Editing a minibinder against a Deinococcus HEPN domain-containing protein

A tyrosine, with its flat ring and hydrogen-bonding hydroxyl, stood out among the aliphatic and charged side chains of a mostly helical site. The site belonged to the target, a HEPN domain-containing protein from Deinococcus, and the binder was a 64-residue minibinder.

Target sequence: MTMAPHSLLSNVPPRMQVILEAVQELREAKDVLRRGNIIKGVQRYENAKRALYQAMGMLTEGNIIVTNALSDHPLREQFDAFLQAGSDFGGAYDAYKISGTDSRAALGLVKAEKKLISELDHLERCSN

Starting binder: VLDFDEIIFFASEFIRKYKNNVDPKDIKSVISDFLKDYGLDDDDLYDFLIEVFKQLIKKRKKKR

The two are predicted to dock like this:
Amino acid sequence: MTMAPHSLLSNVPPRMQVILEAVQELREAKDVLRRGNIIKGVQRYENAKRALYQAMGMLTEGNIIVTNALSDHPLREQFDAFLQAGSDFGGAYDAYKISGTDSRAALGLVKAEKKLISELDHLERCSN
Amino acid sequence: VLDFDEIIFFASEFIRKYKNNVDPKDIKSVISDFLKDYGLDDDDLYDFLIEVFKQLIKKRKKKR
Repeated sequence: MTMAPHSLLSNVPPRMQVILEAVQELREAKDVLRRGNIIKGVQRYENAKRALYQAMGMLTEGNIIVTNALSDHPLREQFDAFLQAGSDFGGAYDAYKISGTDSRAALGLVKAEKKLISELDHLERCSN
Repeated sequence: VLDFDEIIFFASEFIRKYKNNVDPKDIKSVISDFLKDYGLDDDDLYDFLIEVFKQLIKKRKKKR
């Protein structure tokens, strides 16, 4: 298979589009917080985090099939890292919901969120 | 020591928990209870939550 080096993000499937939009909302919510409107910024942040969780759940439910279809893709390793980060984020989100007010689980979720966004940024850089 | 992303996360949890149950005389005890529930001791987060609480009180005054 001969593919362009950036085909995964240049051909944005609907599931990826939802994920990209959720991450953009997280970034915009942080900007609102930095401007001092904490309540509005946090509401946007929570909505975007929930949307990201749902979108990653839908994508990772199909990731074995997608992963097999991408076995020869030049960005396969970067996409695999992104999918793993999404799975870890989903697991951390679920664990935090079960644990209640446990700071270890909360910090684990924040770490998983930051890792997922970092891997998405890396995938975008590699696909452009 | 918590970074900004971590402070934002705990601020969002604080708002979710207390947005409908805010009394100005309770500010220190509410924040202290929240931090204790999470096992946190971070001065920057405490100061941020003071500001969060003030904005929650201000928002509840929007209509009387």

All structures and effects on binding were computed, and none was measured. The binder's first helix lay across the target's Tyr96 and nearby hydrophobic residues, its second reached Thr101 and Ser103, and its third covered Ile38 and Ile39. Each mutant was built on and compared with the baseline, the best design up to that point.

1. F9Y: no predicted change in binding. The binder's Phe9, in the first helix, packed against the target's Tyr96, Ala106, Leu109 and Val110. Tyrosine kept these contacts and hydrogen-bonded to the target's Lys49, but the binder's Tyr38 lost its hydrogen bond to Tyr96, perhaps offsetting the gain. The edit was dropped.

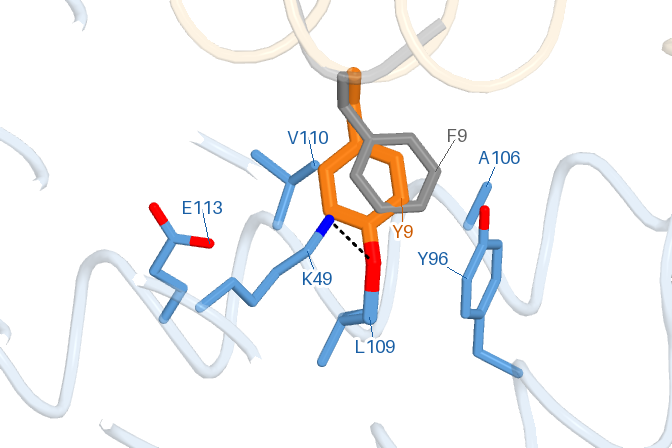
F9Y near the target's Lys49, Tyr96 and Val110, with the old side chain gray, the new one orange and target residues blue. These views use one predicted model apiece and draw its polar contacts as dashes; the text goes by what most predictions agree on, which may be fewer bonds.

2. With D3Q, E6F and I8W in place, the binder was predicted to bind worse, and the baseline stayed. Its Asp3 had formed a salt bridge with the target's Lys114, Glu6 had rested on Leu107 and Val110, and Ile8 on Leu33 and Tyr45. The mutant could not be placed reliably, leaving the cause open.

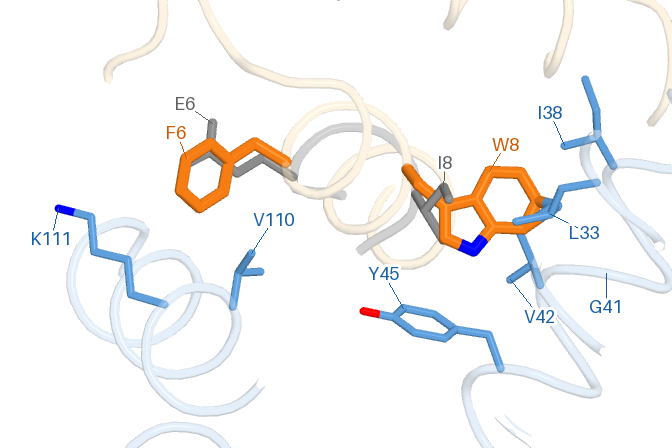
I8W and E6F with the target's Leu33, Tyr45 and Val110.

3. Relative to the baseline, E6F alone was expected to bind about the same and was not kept. The ring lay on the target's Leu107 and Val110, as glutamate had. Extra hydrophobic bulk apparently added little here, and this edit alone did not account for the previous loss.

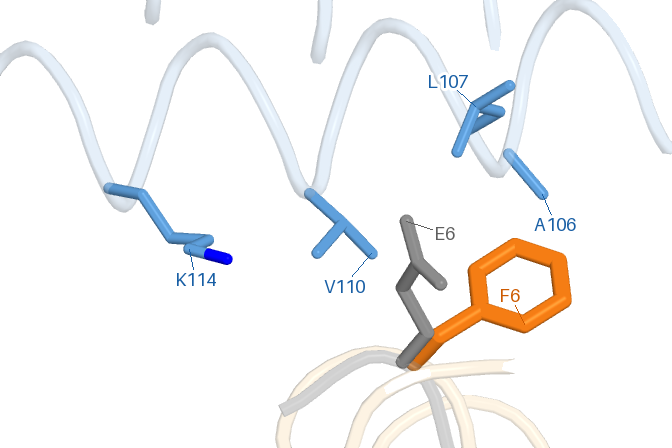
E6F beside the target's Leu107 and Val110.

4. In the D37V mutant, modelled binding was about as strong as in the baseline, which stayed. Both side chains at this second-helix position only grazed the target's Thr101, probably too lightly for their chemistry to matter.

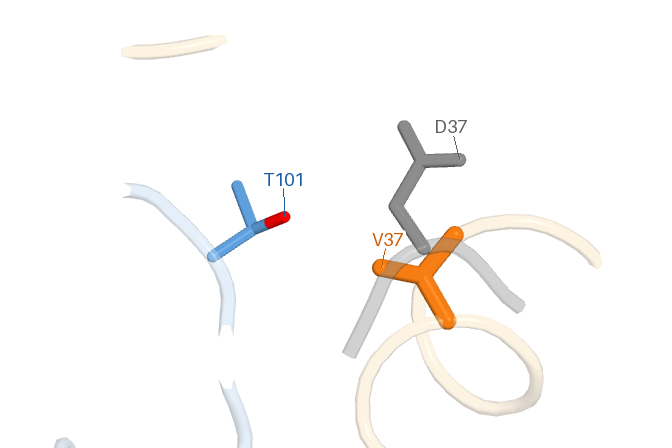
D37V near the target's Thr101.

5. I8V, F9M and Q55M: a worse predicted binder, not carried forward. The edits shortened the binder's Ile8, removed the Phe9 ring and replaced the Gln55 amide, which had hydrogen-bonded to the target's backbone at Gly36 and Ile38. No dependable pose emerged to show which change mattered.

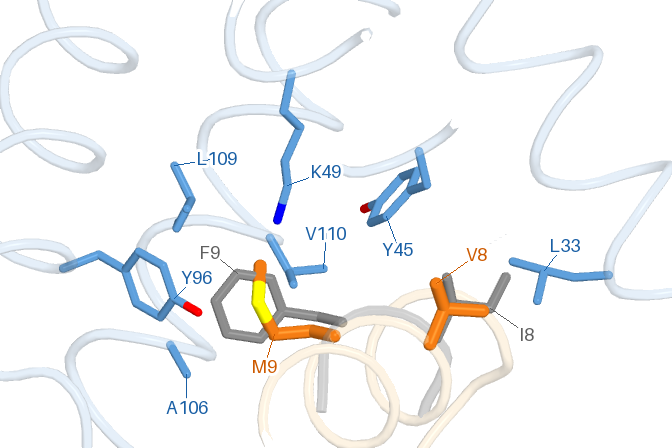
F9M and I8V with the target's Leu33, Tyr45, Tyr96 and Val110.

6. With E6H, F9L, V52I and L56Q in place, predicted binding weakened and the baseline was retained. Besides altering the first helix, these edits changed the binder's Val52 and Leu56, which had packed on the target's Ile38 and Ile39. Losing hydrophobic surface may have hurt, but the placement was too uncertain to tell.

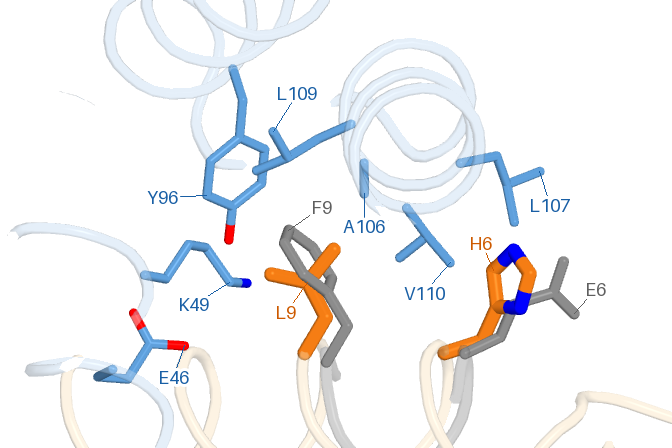
F9L and E6H with the target's Tyr96, Leu107 and Val110.

7. Compared with the baseline, D5N, F9W, E13Q and V52I together were expected to bind worse and were discarded. The binder's Asp5 had paired with the target's Lys30, and Glu13 had hydrogen-bonded to Tyr96. Both charges were removed while positions 9 and 52 grew, and no trustworthy pose separated these effects.

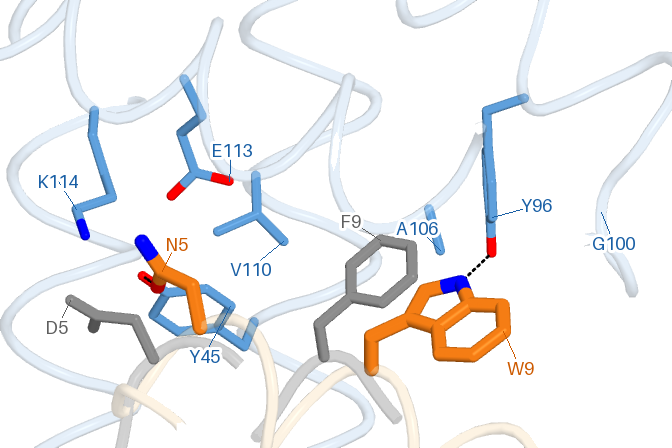
F9W and D5N with the target's Tyr96, Val110 and Lys114.

8. In the mutant with Y38Q and K59Y, computed binding matched the baseline, which stayed. The binder's Tyr38 had hydrogen-bonded to the target's Tyr96 and packed on Tyr96, Thr101 and Ser103. Glutamine kept only the backbone hydrogen bond to Ser103, and the binder's Tyr59 found no lasting contact, so the ring at position 38 seemed dispensable.

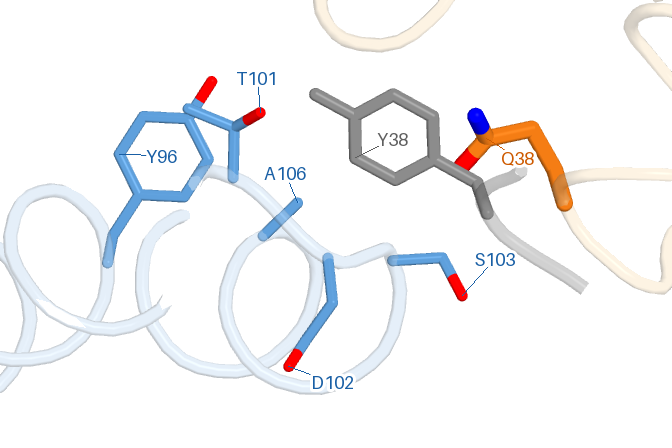
Y38Q beside the target's Tyr96, Thr101 and Ser103.

9. D5M: predicted binding about unchanged, and the edit was dropped. Methionine gave up the salt bridge to the target's Lys30 and lay along Glu113, Lys114 and Ile117. Nonpolar packing may have compensated for the lost charge pair, although other contacts also shifted.

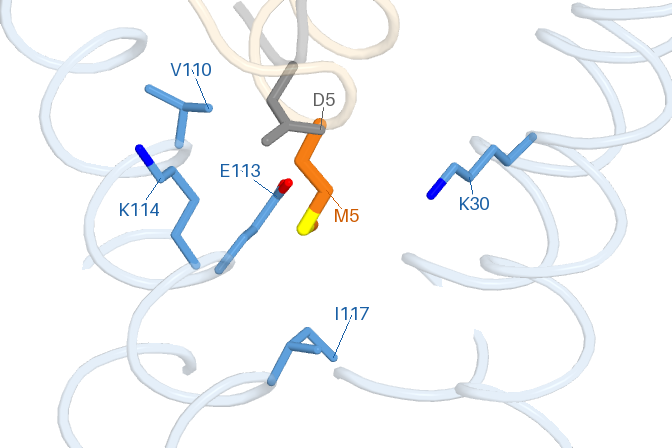
D5M among the target's Lys30, Glu113, Lys114 and Ile117.

10. With Y38K in place, the binder was predicted to bind better, and this became the baseline. Lysine left the target's Tyr96 but hydrogen-bonded to both the side chain and backbone of Thr101, keeping the backbone bond to Ser103. A long, flexible donor seemed to suit this loop, where glutamine had made no such bonds to Thr101. The binder's Glu13 also no longer sat close to the like-charged target Glu46.

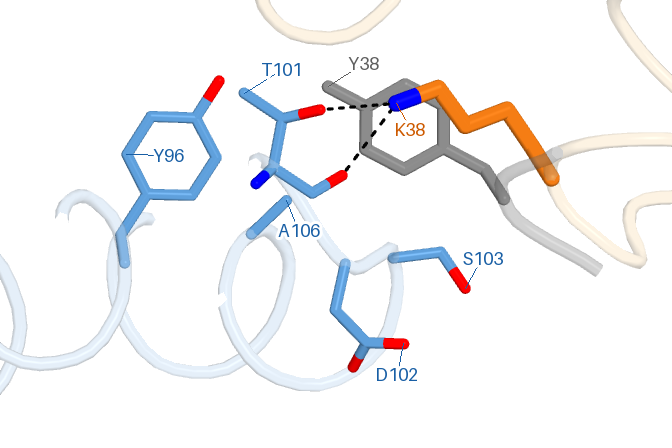
Y38K beside the target's Tyr96, Thr101 and Ser103.

11. Relative to that baseline, F4E with V30H was expected to bind better, and both edits were carried forward. The binder's Phe4 had packed on the target's Arg34, whereas glutamate formed a salt bridge with it. Position 30 of the binder made no stable target contact before or after. The charge pair was the likelier cause, though neither edit was tried alone.

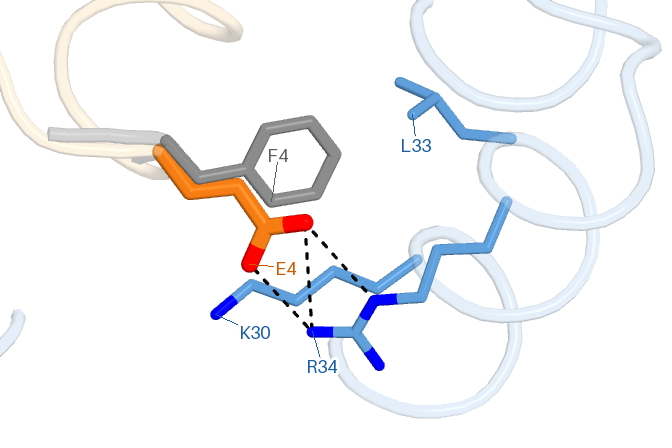
F4E with the target's Lys30, Leu33 and Arg34.

12. In the E13D mutant, modelled binding was weaker than in the baseline, which stayed. Aspartate kept the hydrogen bond to the target's Tyr96 but lost the packing against it. Being one methylene shorter, it probably could not do both.

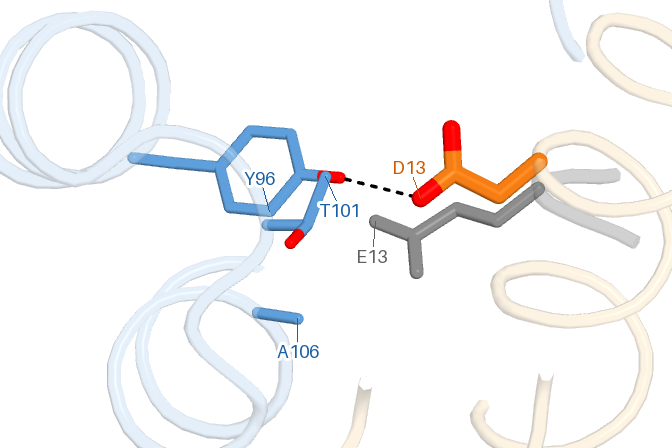
E13D beside the target's Tyr96.

13. E4K, F9L and E13R: a worse predicted binder, set aside. The binder's Lys4 lost the salt bridge to the target's Arg34, and Leu9 no longer reached Lys49 or Leu109. Arg13 still packed on and hydrogen-bonded to Tyr96. The contacts pointed toward the first two edits without isolating either.

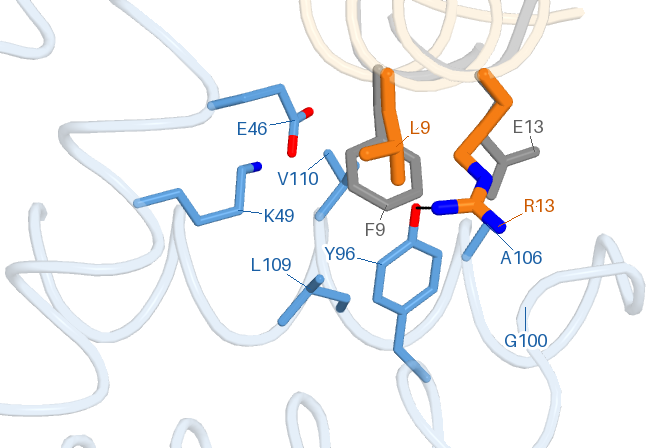
F9L and E13R with the target's Lys49, Tyr96 and Leu109.

14. With K28E in place, the binder was predicted to bind about the same, and the baseline stayed. Neither side chain at this second-helix position held a target contact, which plausibly explained why reversing the charge mattered so little.

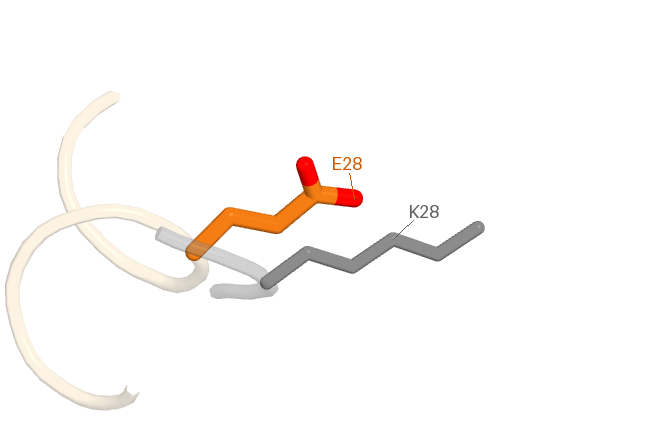
K28E, with no target residue close enough to be drawn.

15. Against the baseline, E6K, S12G and I15V together were expected to bind far worse and were dropped. The binder's Gly12 lost serine's hydrogen bond to the target's Glu46, Lys6 lost Val110, and Val15 lost Ile39. The whole binder shifted, and its Lys38 lost bonds to Thr101 and Ser103. Glycine, which tends to destabilize helices, was a plausible but unproven cause.

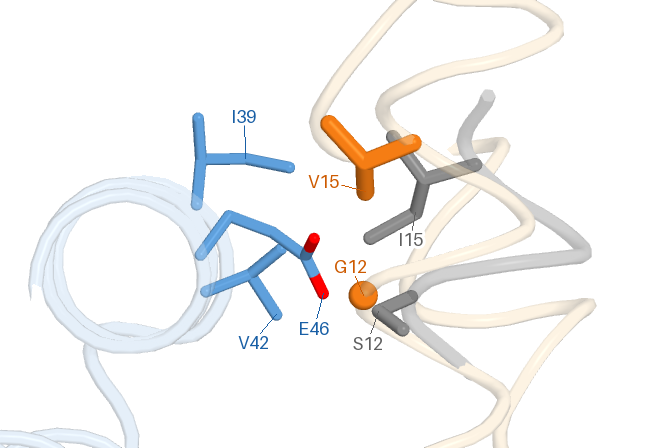
I15V and S12G with the target's Ile39, Val42 and Glu46.

16. In the mutant with L2M, E6R, F10V and K38F, computed binding was far weaker, so the baseline stayed. The binder's Met2, Arg6 and Val10 held no lasting contacts, whereas Glu6 and Phe10 had together covered the target's Ser103, Ala106, Leu107 and Val110. Phe38 packed on Ser103 but lost lysine's hydrogen bonds. Stripping these neighboring contacts at once probably undermined this side of the interface.

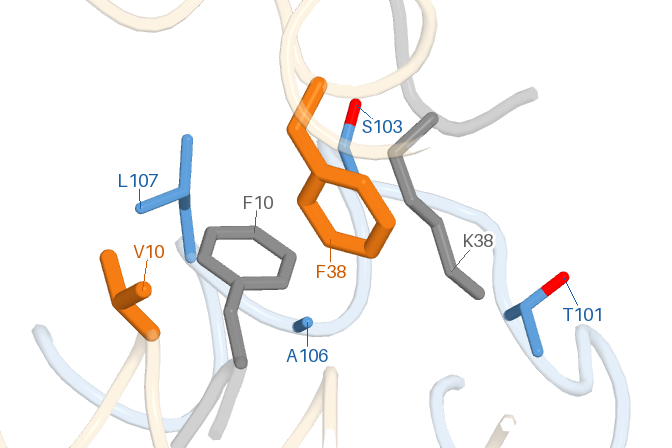
K38F and F10V with the target's Thr101, Ser103, Ala106 and Leu107.

17. E13P: weaker predicted binding, and the edit was discarded. Proline lost the hydrogen bond to the target's Tyr96 and scarcely reached its ring. Lacking a backbone amide hydrogen, it may also have strained the binder's first helix.

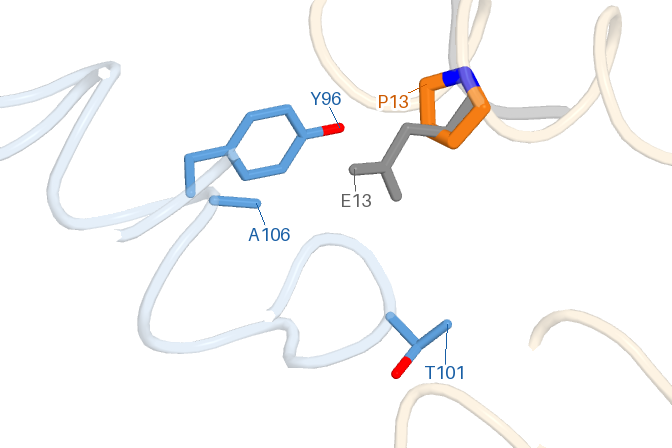
E13P near the target's Tyr96.

18. With I8F, R16M and L56M in place, the binder was predicted to bind far better, and all three entered the baseline. Its Ile8 had touched the target's Lys30, Leu33 and Tyr45, while Phe8 lay on Leu33 and Arg34. The binder's Phe9 gained the target's Tyr45, and Ser12 gained Val42. Met16 and Met56 contributed little direct contact. The ring may have reseated the first helix, but the contacts did not fully explain so large a gain.

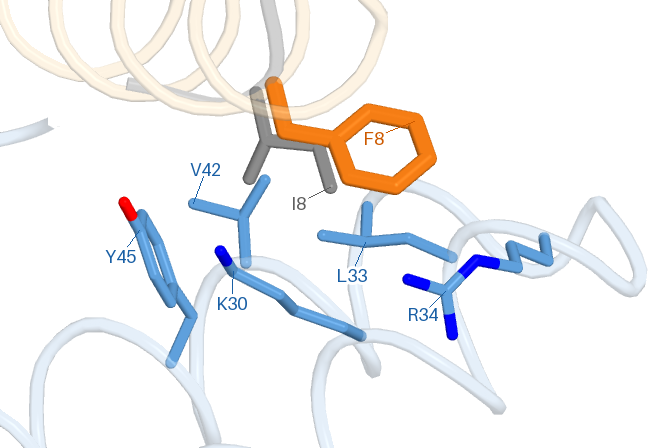
I8F among the target's Lys30, Leu33, Arg34 and Tyr45.

19. Relative to the baseline, I15V, V52A, F53Y and R64Q together were expected to bind better and were kept. The binder's Val15 packed on the target's Ile39 as well as Val42, Ala52 still touched Ile38, and Met16 gained Val42. Positions 53 and 64 had no stable target contact. Smaller side chains may have allowed a closer fit, but I15V had also appeared in mutant 15, so any benefit could not be assigned to it alone.

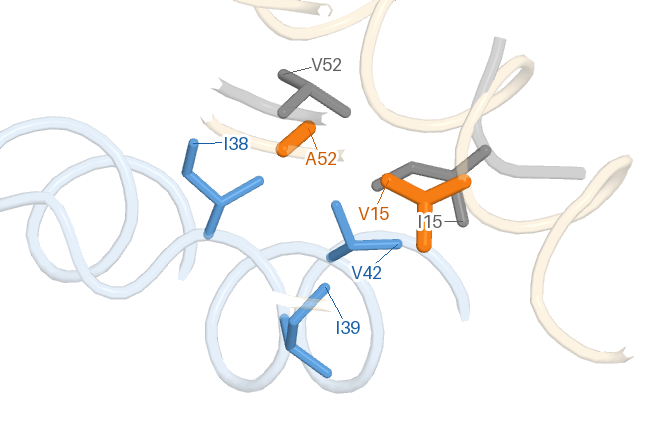
I15V and V52A with the target's Ile38, Ile39 and Val42.

This mutant was the best design overall, with a confidently modelled interface and far better predicted binding than the start. It carried F4E, I8F, I15V, R16M, V30H, Y38K, V52A, F53Y, L56M and R64Q.

Final binder: VLDEDEIFFFASEFVMKYKNNVDPKDIKSHISDFLKDKGLDDDDLYDFLIEAYKQMIKKRKKKQ

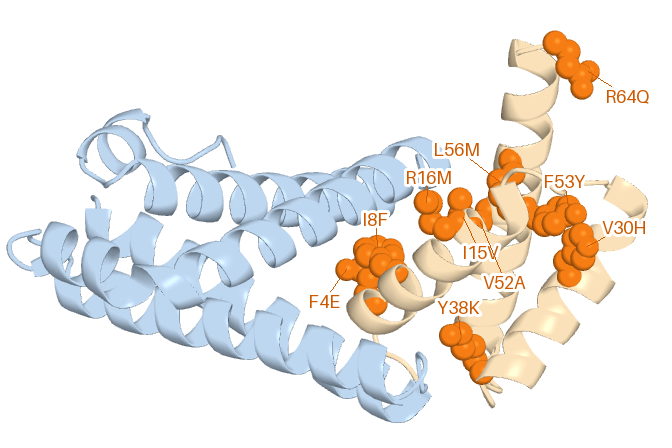
The final complex, with the target pale blue, the binder pale orange and side chains that differ from the start as orange spheres.

The predictions favored a first helix with aromatic rings at binder positions 8, 9 and 10, covering the target's Leu33, Tyr45, Tyr96 and the stretch from Ala106 to Val110. Acids at binder positions 3 to 5 complemented the target's Lys114, Arg34 and Lys30, although methionine was tolerated at 5. Binder position 13 did best with glutamate, long enough to pack on and hydrogen-bond to Tyr96. The binder's Ser12 supplied a hydrogen bond to the target's Glu46, and its Lys38 suited the Thr101 loop. Around the target's Ile38, Ile39 and Val42, the favored design used nonpolar side chains at binder positions 15, 16, 48, 52 and 56, with Gln55 bonding to the target's backbone.

The predictions argued against aspartate or proline at binder position 13. Less certainly, since these edits came in groups, they disfavored positive charge at 4 or 6, glycine at 12, and loss of the rings at 9 and 10.